The target is a dodecin domain-containing protein from an Acidimicrobiia bacterium.

Target sequence: MPDRLDSNAVKIIEIMGVSTKSYEEAVDHAVAKAAESINGITNVEIITQTATVRDGNVVRYEATVKLSFVVR

Starting nanobody binder, numbered sequentially: EVQLVESGGGTVQPGGSLRLSCEVSGTISSVNIIGWDRQAPGKQRELVATITSSDIINYADSVKGRFAISRDKDKNTVYLEMNNLKPEDTAVYYCDVRPFDFRSGRLFISWGQGTQVTVSS

Structure prediction before any mutation:
């Protein structure tokens, strides 16, 4: 049964999650940070995955996500 | 593929308590949101409570202070403790699991079939 919230509007934000360890943790950080102030997150979708690289090593994993939530 | 089984619903008098359980079968992604929604007859489905994989918890204003969401990661189970129940809490309660899938880059949604909670004298 899909999401049945009968909202006529959904707010969408973009958040870049970051992690020194992995893209998985980067996404988790983005979701956690959004959830601190946002109730009713319905969707999260990766837009881009990038990395900061220094001297041939990844020093920061970067996951930019589109995050959707219901507006009341 | 994830399957959900809700349990713990029933009929109670006003002021009573129930604990709902949502057992999640299969392996879910380490990034996820799990929650409870409810729907009373003739009303829109409403969010009740959510918990994220990082243990960030949110409640609807109508249940704050009366309901508590928690999870047991070892049993892959999410609970909703409902106290001081009111007739307005009468609804079918649905568990949902929203795991993030890194292959597709998006959340998926799985729903349980629902469990009835009835609060009447």
């Amino acid at each position: 049964m899909p999401d049945r919230l009968d909202s006529n509007a959904v707010k969408i934000i973009e958040i870049m999650g970051v992690s020194t360890k992995s893209y998985e943790e980067a996404v988790d950080h983005a979701v956690a940070k959004a959830a601190e102030s946002i109730n009713g997150i319905t969707n999260v979708e990766i837009i881009t995955q990038t990395a900061t690289v220094r001297d041939g090593n990844v020093v920061r994993y970067e996951a930019t996500v589109k995050l959707s939530f219901v507006v009341r | 593929e994830v399957q959900l089984v809700e349990s713990g619903g029933g009929t109670v008098q006003p002021g009573g308590s129930l604990r709902l359980s949502c057992e999640v079968s299969g392996t879910i992604s380490s990034v996820n949101i799990i929650g409870w929604d409810r729907q009373a007859p003739g009303k829109q489905r409403e969010l009740v409570a959510t918990i994220t994989s990082s243990d960030i918890i949110n409640y609807a204003d109508s249940v704050k202070g009366r309901f508590a969401i928690s999870r047991d990661k070892d049993k892959n189970t999410v609970y909703l403790e409902m106290n001081n129940l009111k007739p307005e809490d009468t609804a079918v309660y649905y568990c949902d699991v929203r795991p993030f899938d890194f292959r597709s880059g998006r959340l998926f949604i799985s729903w349980g079939q629902g469990t009835q909670v009835t609060v009447s004298s």

Every structure and every effect on binding described here comes from calculation rather than experiment.

What does S53R+S54Y+F102Y do to the starting binder? In CDR2, both serines hydrogen-bond to target D28, while F102 in CDR3 rests against target Y23, E24, V27 and I46.

Prediction: The design is strongly disfavored, and the starting sequence remains the current lead. No reliable binding arrangement emerges. Two bulky side chains may crowd target D28, but the three effects cannot be separated.

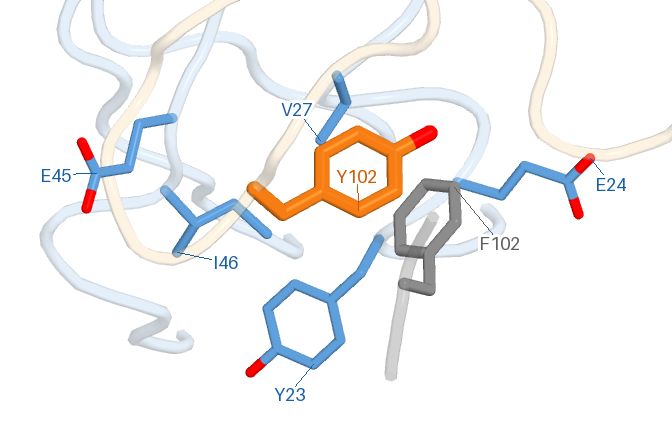
F102Y overlaid on the earlier pose near target Y23, E24, V27 and I46, with the old side chain gray, the new one orange and target residues blue. Only one of the repeated predictions is pictured each time, with dashes for its possible hydrogen bonds; a bond that most other predictions lack is treated as absent in the text.

How does F102M+R106K fare? Binder F102 occupies that same patch, and R106 lies against target E45.

Prediction: It comes out ahead and becomes the current lead. M102 and K106 touch the same target residues as their predecessors. Flexible methionine may fit the largely hydrophobic patch better than a rigid ring, though either replacement could be responsible.

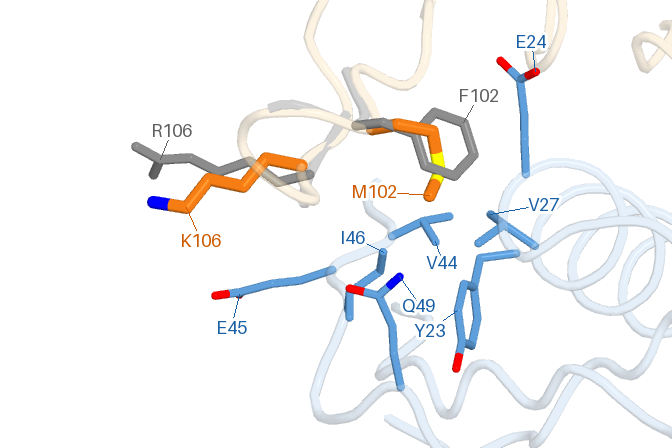
F102M+R106K beside target Y23, E24, V27, E45 and I46.

What follows from S30R+I33F+R98Y? Binder S30 hydrogen-bonds to target E24, and I33 touches target V31 and I41. Binder R98, close to the target's similarly charged R4, forms a salt bridge with target D3 and a hydrogen bond to the T42 backbone.

Prediction: This design falls far behind, with no dependable model of the complex. Lost polar bonds or crowding by phenylalanine could each contribute.

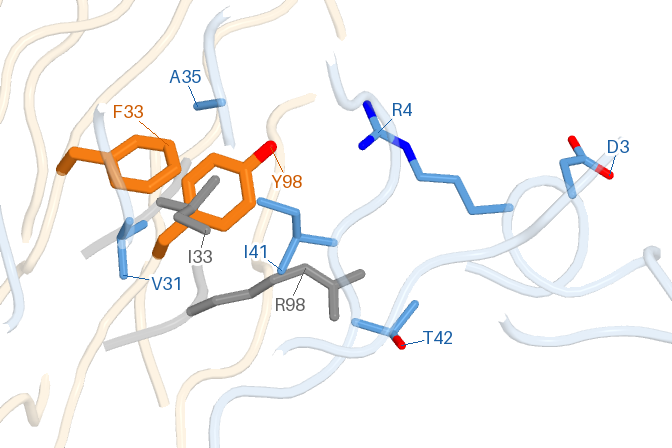
I33F+R98Y near target D3, R4, V31, I41 and T42.

Does S54Y+R98F+I109E help or hurt? Binder S54 bonds to target D28, R98 engages target D3 and T42, and I109 grazes D3.

Prediction: The combination is predicted to be highly deleterious, and its placement is uncertain. Removing a positive charge and adding a negative one near target D3 may be costly, as may the ring at binder position 54.

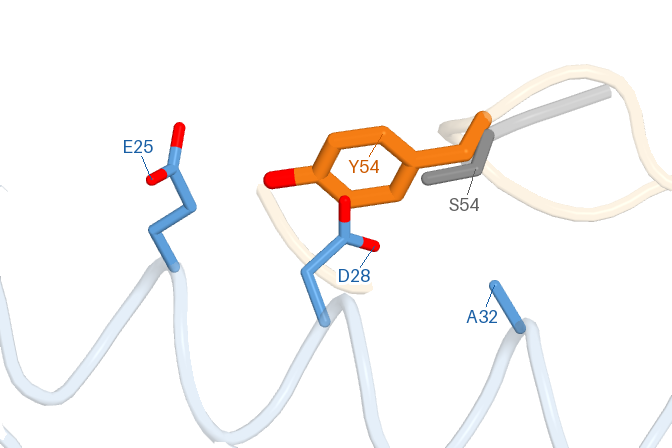
S54Y superimposed on the earlier pose, near target E25, D28 and A32.

What about T52V+S54M+I109F? Binder T52 lightly brushes target V31 and A35, S54 bonds to target D28, and I109 just reaches target D3.

Prediction: It underperforms the current lead in silico. V52 settles against target A35, but M54 finds no steady partner and F109 only skims target T42. Elsewhere, binder I33, R45 and L47 lose contacts with target V31, P2 and N39, respectively, suggesting that the wider fit is disturbed.

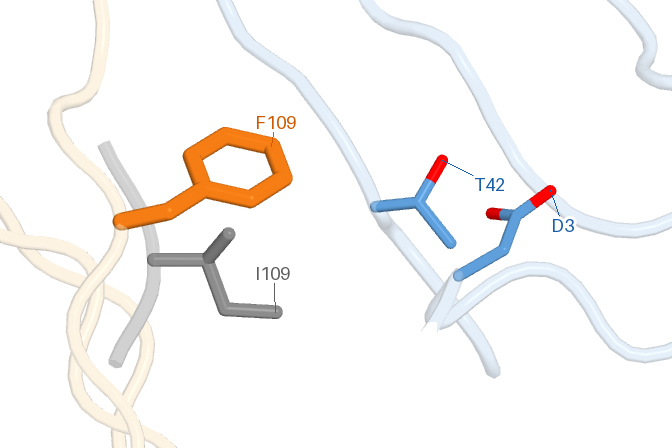
I109F beside target D3 and T42.

How does V31E+I33T+I56V compare? Binder V31 sits against target E24 and D28, I33 against target V31 and I41, and I56 against target A32, A35 and E36.

Prediction: The calculation heavily disfavors it and settles on no clear complex. Glutamate beside two acidic target residues probably brings repulsion, while threonine offers less hydrophobic surface than isoleucine.

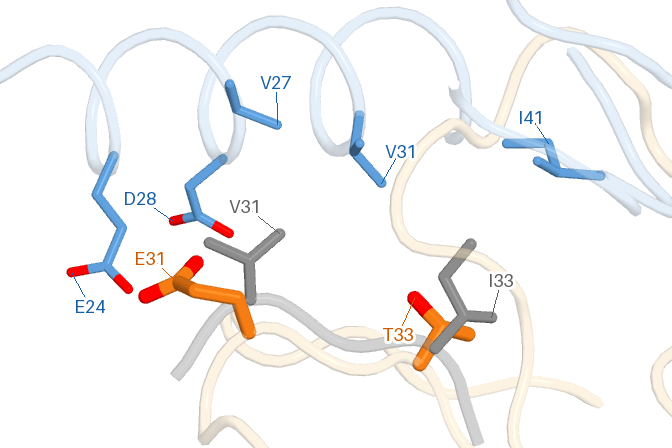
V31E+I33T laid over the earlier pose, with target E24, D28, V31 and I41.

What is the effect of I56V+F100Y? Binder I56 meets the target helix at A32, A35 and E36, and F100 covers target V27, V44 and I46.

Prediction: The design is predicted to bind much more weakly, and cannot be placed with confidence. A plausible cause is tyrosine's hydroxyl, which those three nonpolar side chains cannot hydrogen-bond to.

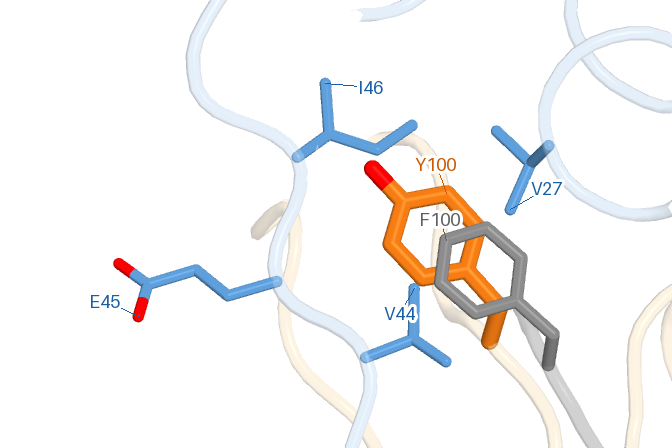
F100Y among target V27, V44 and I46.

Where does N58L+F100N+I109K land? Binder N58 hydrogen-bonds to the backbone of target A35 and touches N39. F100 covers the target's nonpolar patch, and I109 grazes target D3.

Prediction: It lands far behind the current lead, without a trustworthy pose. Leucine cannot supply the side-chain hydrogen bond, and asparagine is probably a poor match for the nonpolar patch.

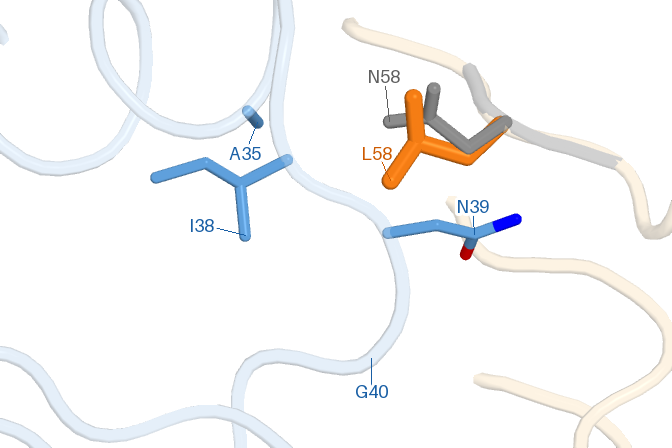
N58L overlaid on the earlier pose, beside target A35, I38 and N39.

What happens with G105R+L107Q? These CDR3 positions pair with a target strand through backbone hydrogen bonds, G105 with I46 and L107 with V44. L107 also leans on target N43 and V44.

Prediction: The pair underperforms by a wide margin in silico. Both backbone pairings survive, R105 adds packing against target I46 and a bond to the I47 backbone, and Q107 adds a bond to the backbone of target N43. These contacts do not explain the result, although losing leucine's hydrophobic surface may matter.

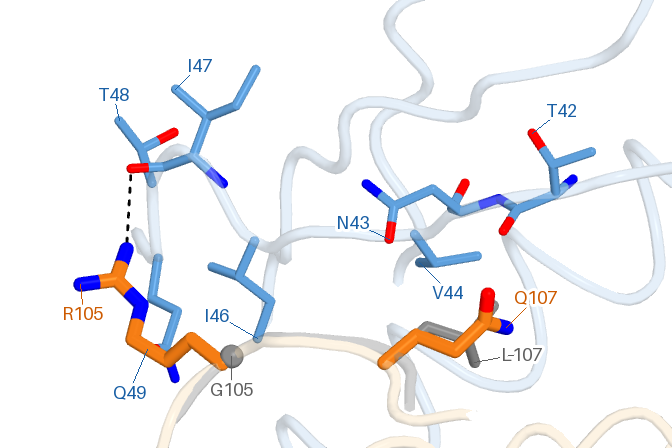
G105R+L107Q along target N43, V44, I46 and I47.

How does S54K+I56V perform? Binder S54 hydrogen-bonds to target D28, and I56 touches A32, A35 and E36 on the same target helix.

Prediction: The calculation favors this design, which becomes the current lead. V56 retains all three contacts, while K54 trades the hydrogen bond for packing against target D28 and A32. Lysine may suit this acidic helix, though no salt bridge is modelled. I56V also appears in two disfavored designs, so its companions there are the likelier culprits.

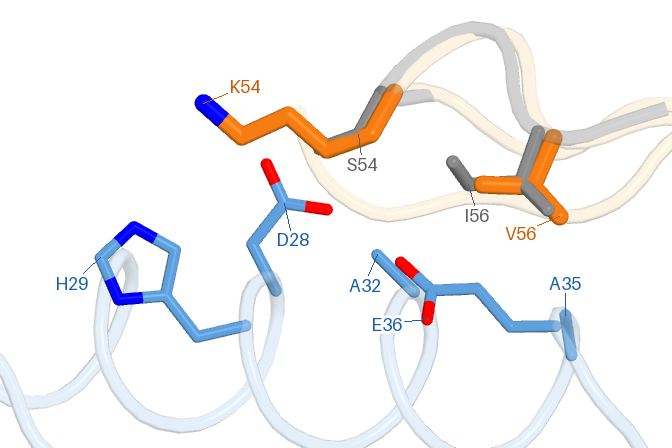
S54K+I56V against target D28, A32, A35 and E36.

What does T52Y+R98V bring? Binder T52 makes only glancing contact with target V31 and A35, while R98 bonds to target D3 and T42.

Prediction: Much weaker binding is expected, and no convincing complex forms in the model. Tyrosine may be too large for the space, and valine offers neither arginine's charge nor its reach.

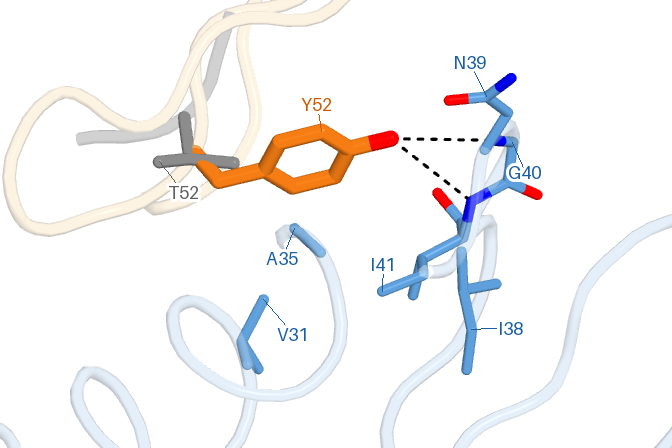
T52Y near target V31, A35, I38 and I41.

How is V56R+Y59L+D96S judged? Binder V56 rests on target A32, A35 and E36, the Y59 backbone hydrogen-bonds to target N39, and D96 forms a salt bridge with target R4.

Prediction: The design is sharply disfavored, and its position on the target is unresolved. Serine cannot keep the salt bridge, and arginine may fit poorly against the two alanines.

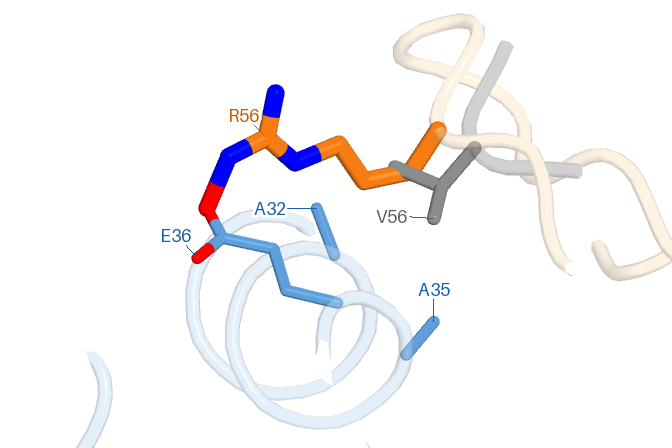
V56R beside target A32, A35 and E36.

What comes of I33V+L107V? Binder I33 contacts target V31 and I41, while L107 contacts target N43 and V44 and pairs with the V44 backbone.

Prediction: These replacements are predicted to be strongly deleterious. V33 loses target I41 and scarcely reaches target V31. V107 keeps its packing partners but loses the backbone bond. Side-chain length and shape, beyond hydrophobicity alone, seem to matter at one or both sites.

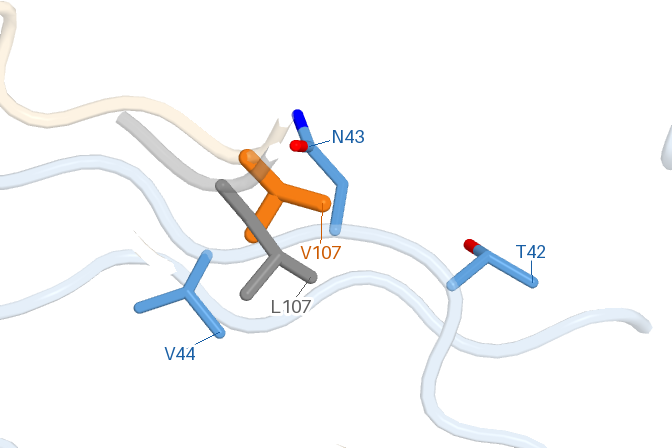
L107V next to target T42, N43 and V44.

What results from R98K+F100I+G105R? Binder R98 bonds to target D3 and T42 close to R4, F100 covers target V27, V44 and I46, and G105 pairs with the backbone of target I46.

Prediction: Tighter binding is predicted, making this the current lead. K98 gives up both bonds and only brushes target I41, perhaps easing repulsion from target R4. I100 holds target V44 and I46, leaving V27 to binder V31 and M102. R105 keeps the backbone pairing, lies against target I46 and bonds to the I47 backbone, while binder K106 loses target E45. The added strand contacts may outweigh the losses, but no replacement is tested alone.

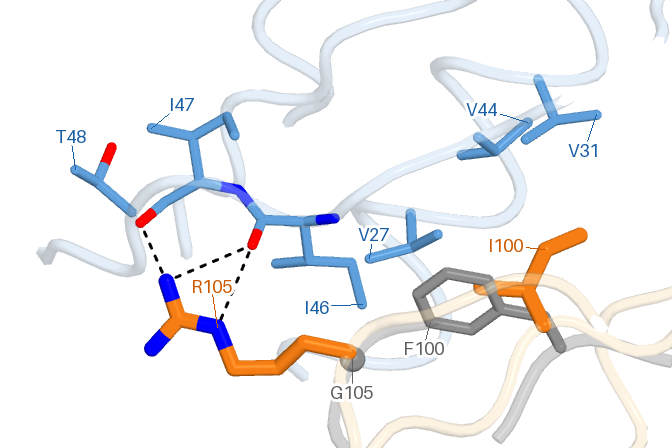
F100I+G105R with target V27, V44, I46 and I47.

How does K54S+M102F+R105G, which restores three starting residues, compare? Binder K54 touches target D28 and A32, M102 touches target Y23, E24, V27 and I46, and R105 engages target I46 and I47.

Prediction: It comes out far behind, and the pose shifts. S54 regains its bond to target D28, but F102 now meets target I46 and Q49, and G105 has no stable contact. Binder P99 and D101 replace L107 in pairing with target V44, and I100 loses target I46. CDR3 appears to slip along the strand, suggesting that its residues depend on one another.

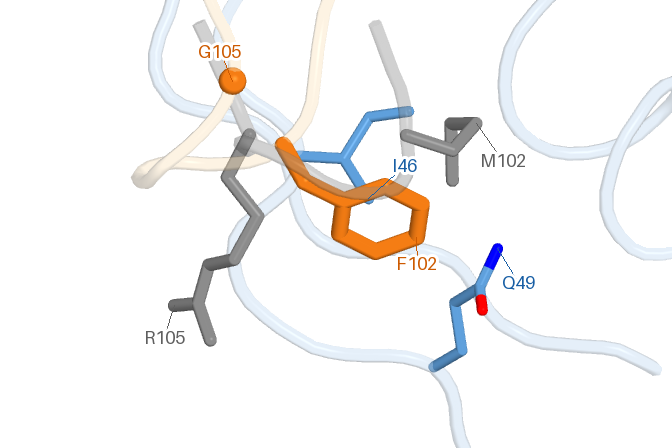
M102F+R105G near target I46 and Q49, with the earlier binder laid onto the new pose.

What does D101M+R105I do? Binder D101 grazes target I46, while R105 rests on I46 and bonds to the backbones of target I46 and I47.

Prediction: It greatly underperforms in silico, yielding no reliable pose. Isoleucine's side chain cannot donate hydrogen bonds, and removing aspartate may alter the loop's shape.

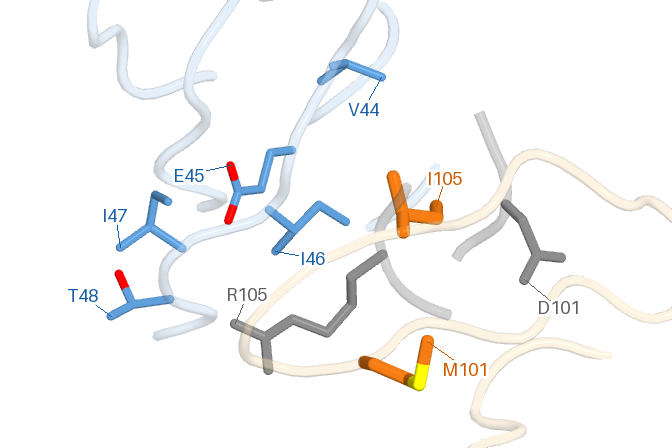
D101M+R105I beside target V44, E45, I46 and I47.

The best design overall carries S54K+I56V+R98K+F100I+F102M+G105R+R106K. It comes out far ahead of the start in the prediction, with a confidently modelled interface.

Its sequence: EVQLVESGGGTVQPGGSLRLSCEVSGTISSVNIIGWDRQAPGKQRELVATITSKDVINYADSVKGRFAISRDKDKNTVYLEMNNLKPEDTAVYYCDVKPIDMRSRKLFISWGQGTQVTVSS

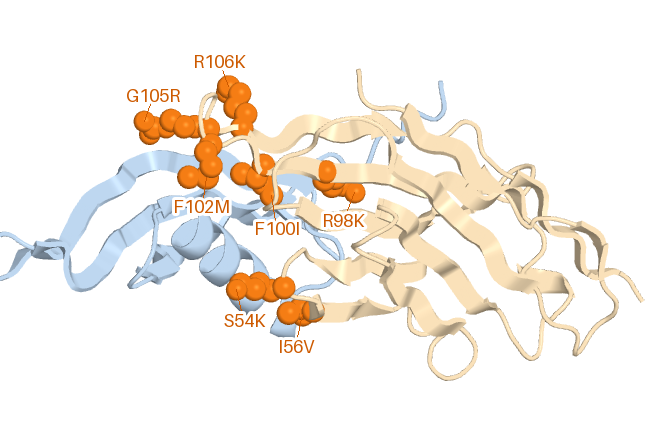
The whole final complex, with the target pale blue, the binder pale orange and side chains that differ from the start as orange spheres.

The predictions favor a binder that engages both a strand and a helix of this target. Along the strand, binder positions 105 and 107 pair with the backbones of target I46 and V44, with arginine at 105 and leucine at 107 the favored combination. Nonpolar, nonaromatic I100 and M102 together cover target Y23, V27, V44 and I46.

Along the helix, the favored binder has hydrophobic V31, I33 and V56, serines at 30 and 53 that bond to target E24 and D28, and lysine at 54. Binder N58 and Y59 add hydrogen bonds at target A35 and N39, and framework D37 forms a salt bridge with target R4.

Because replacements always come in groups, the cautions are tentative. The calculation disfavors designs with tyrosine at binder position 52 or 54, glutamate facing acidic target residues, an uncharged residue at 98, a polar group at 100, or any tested substitute for I33 or L107.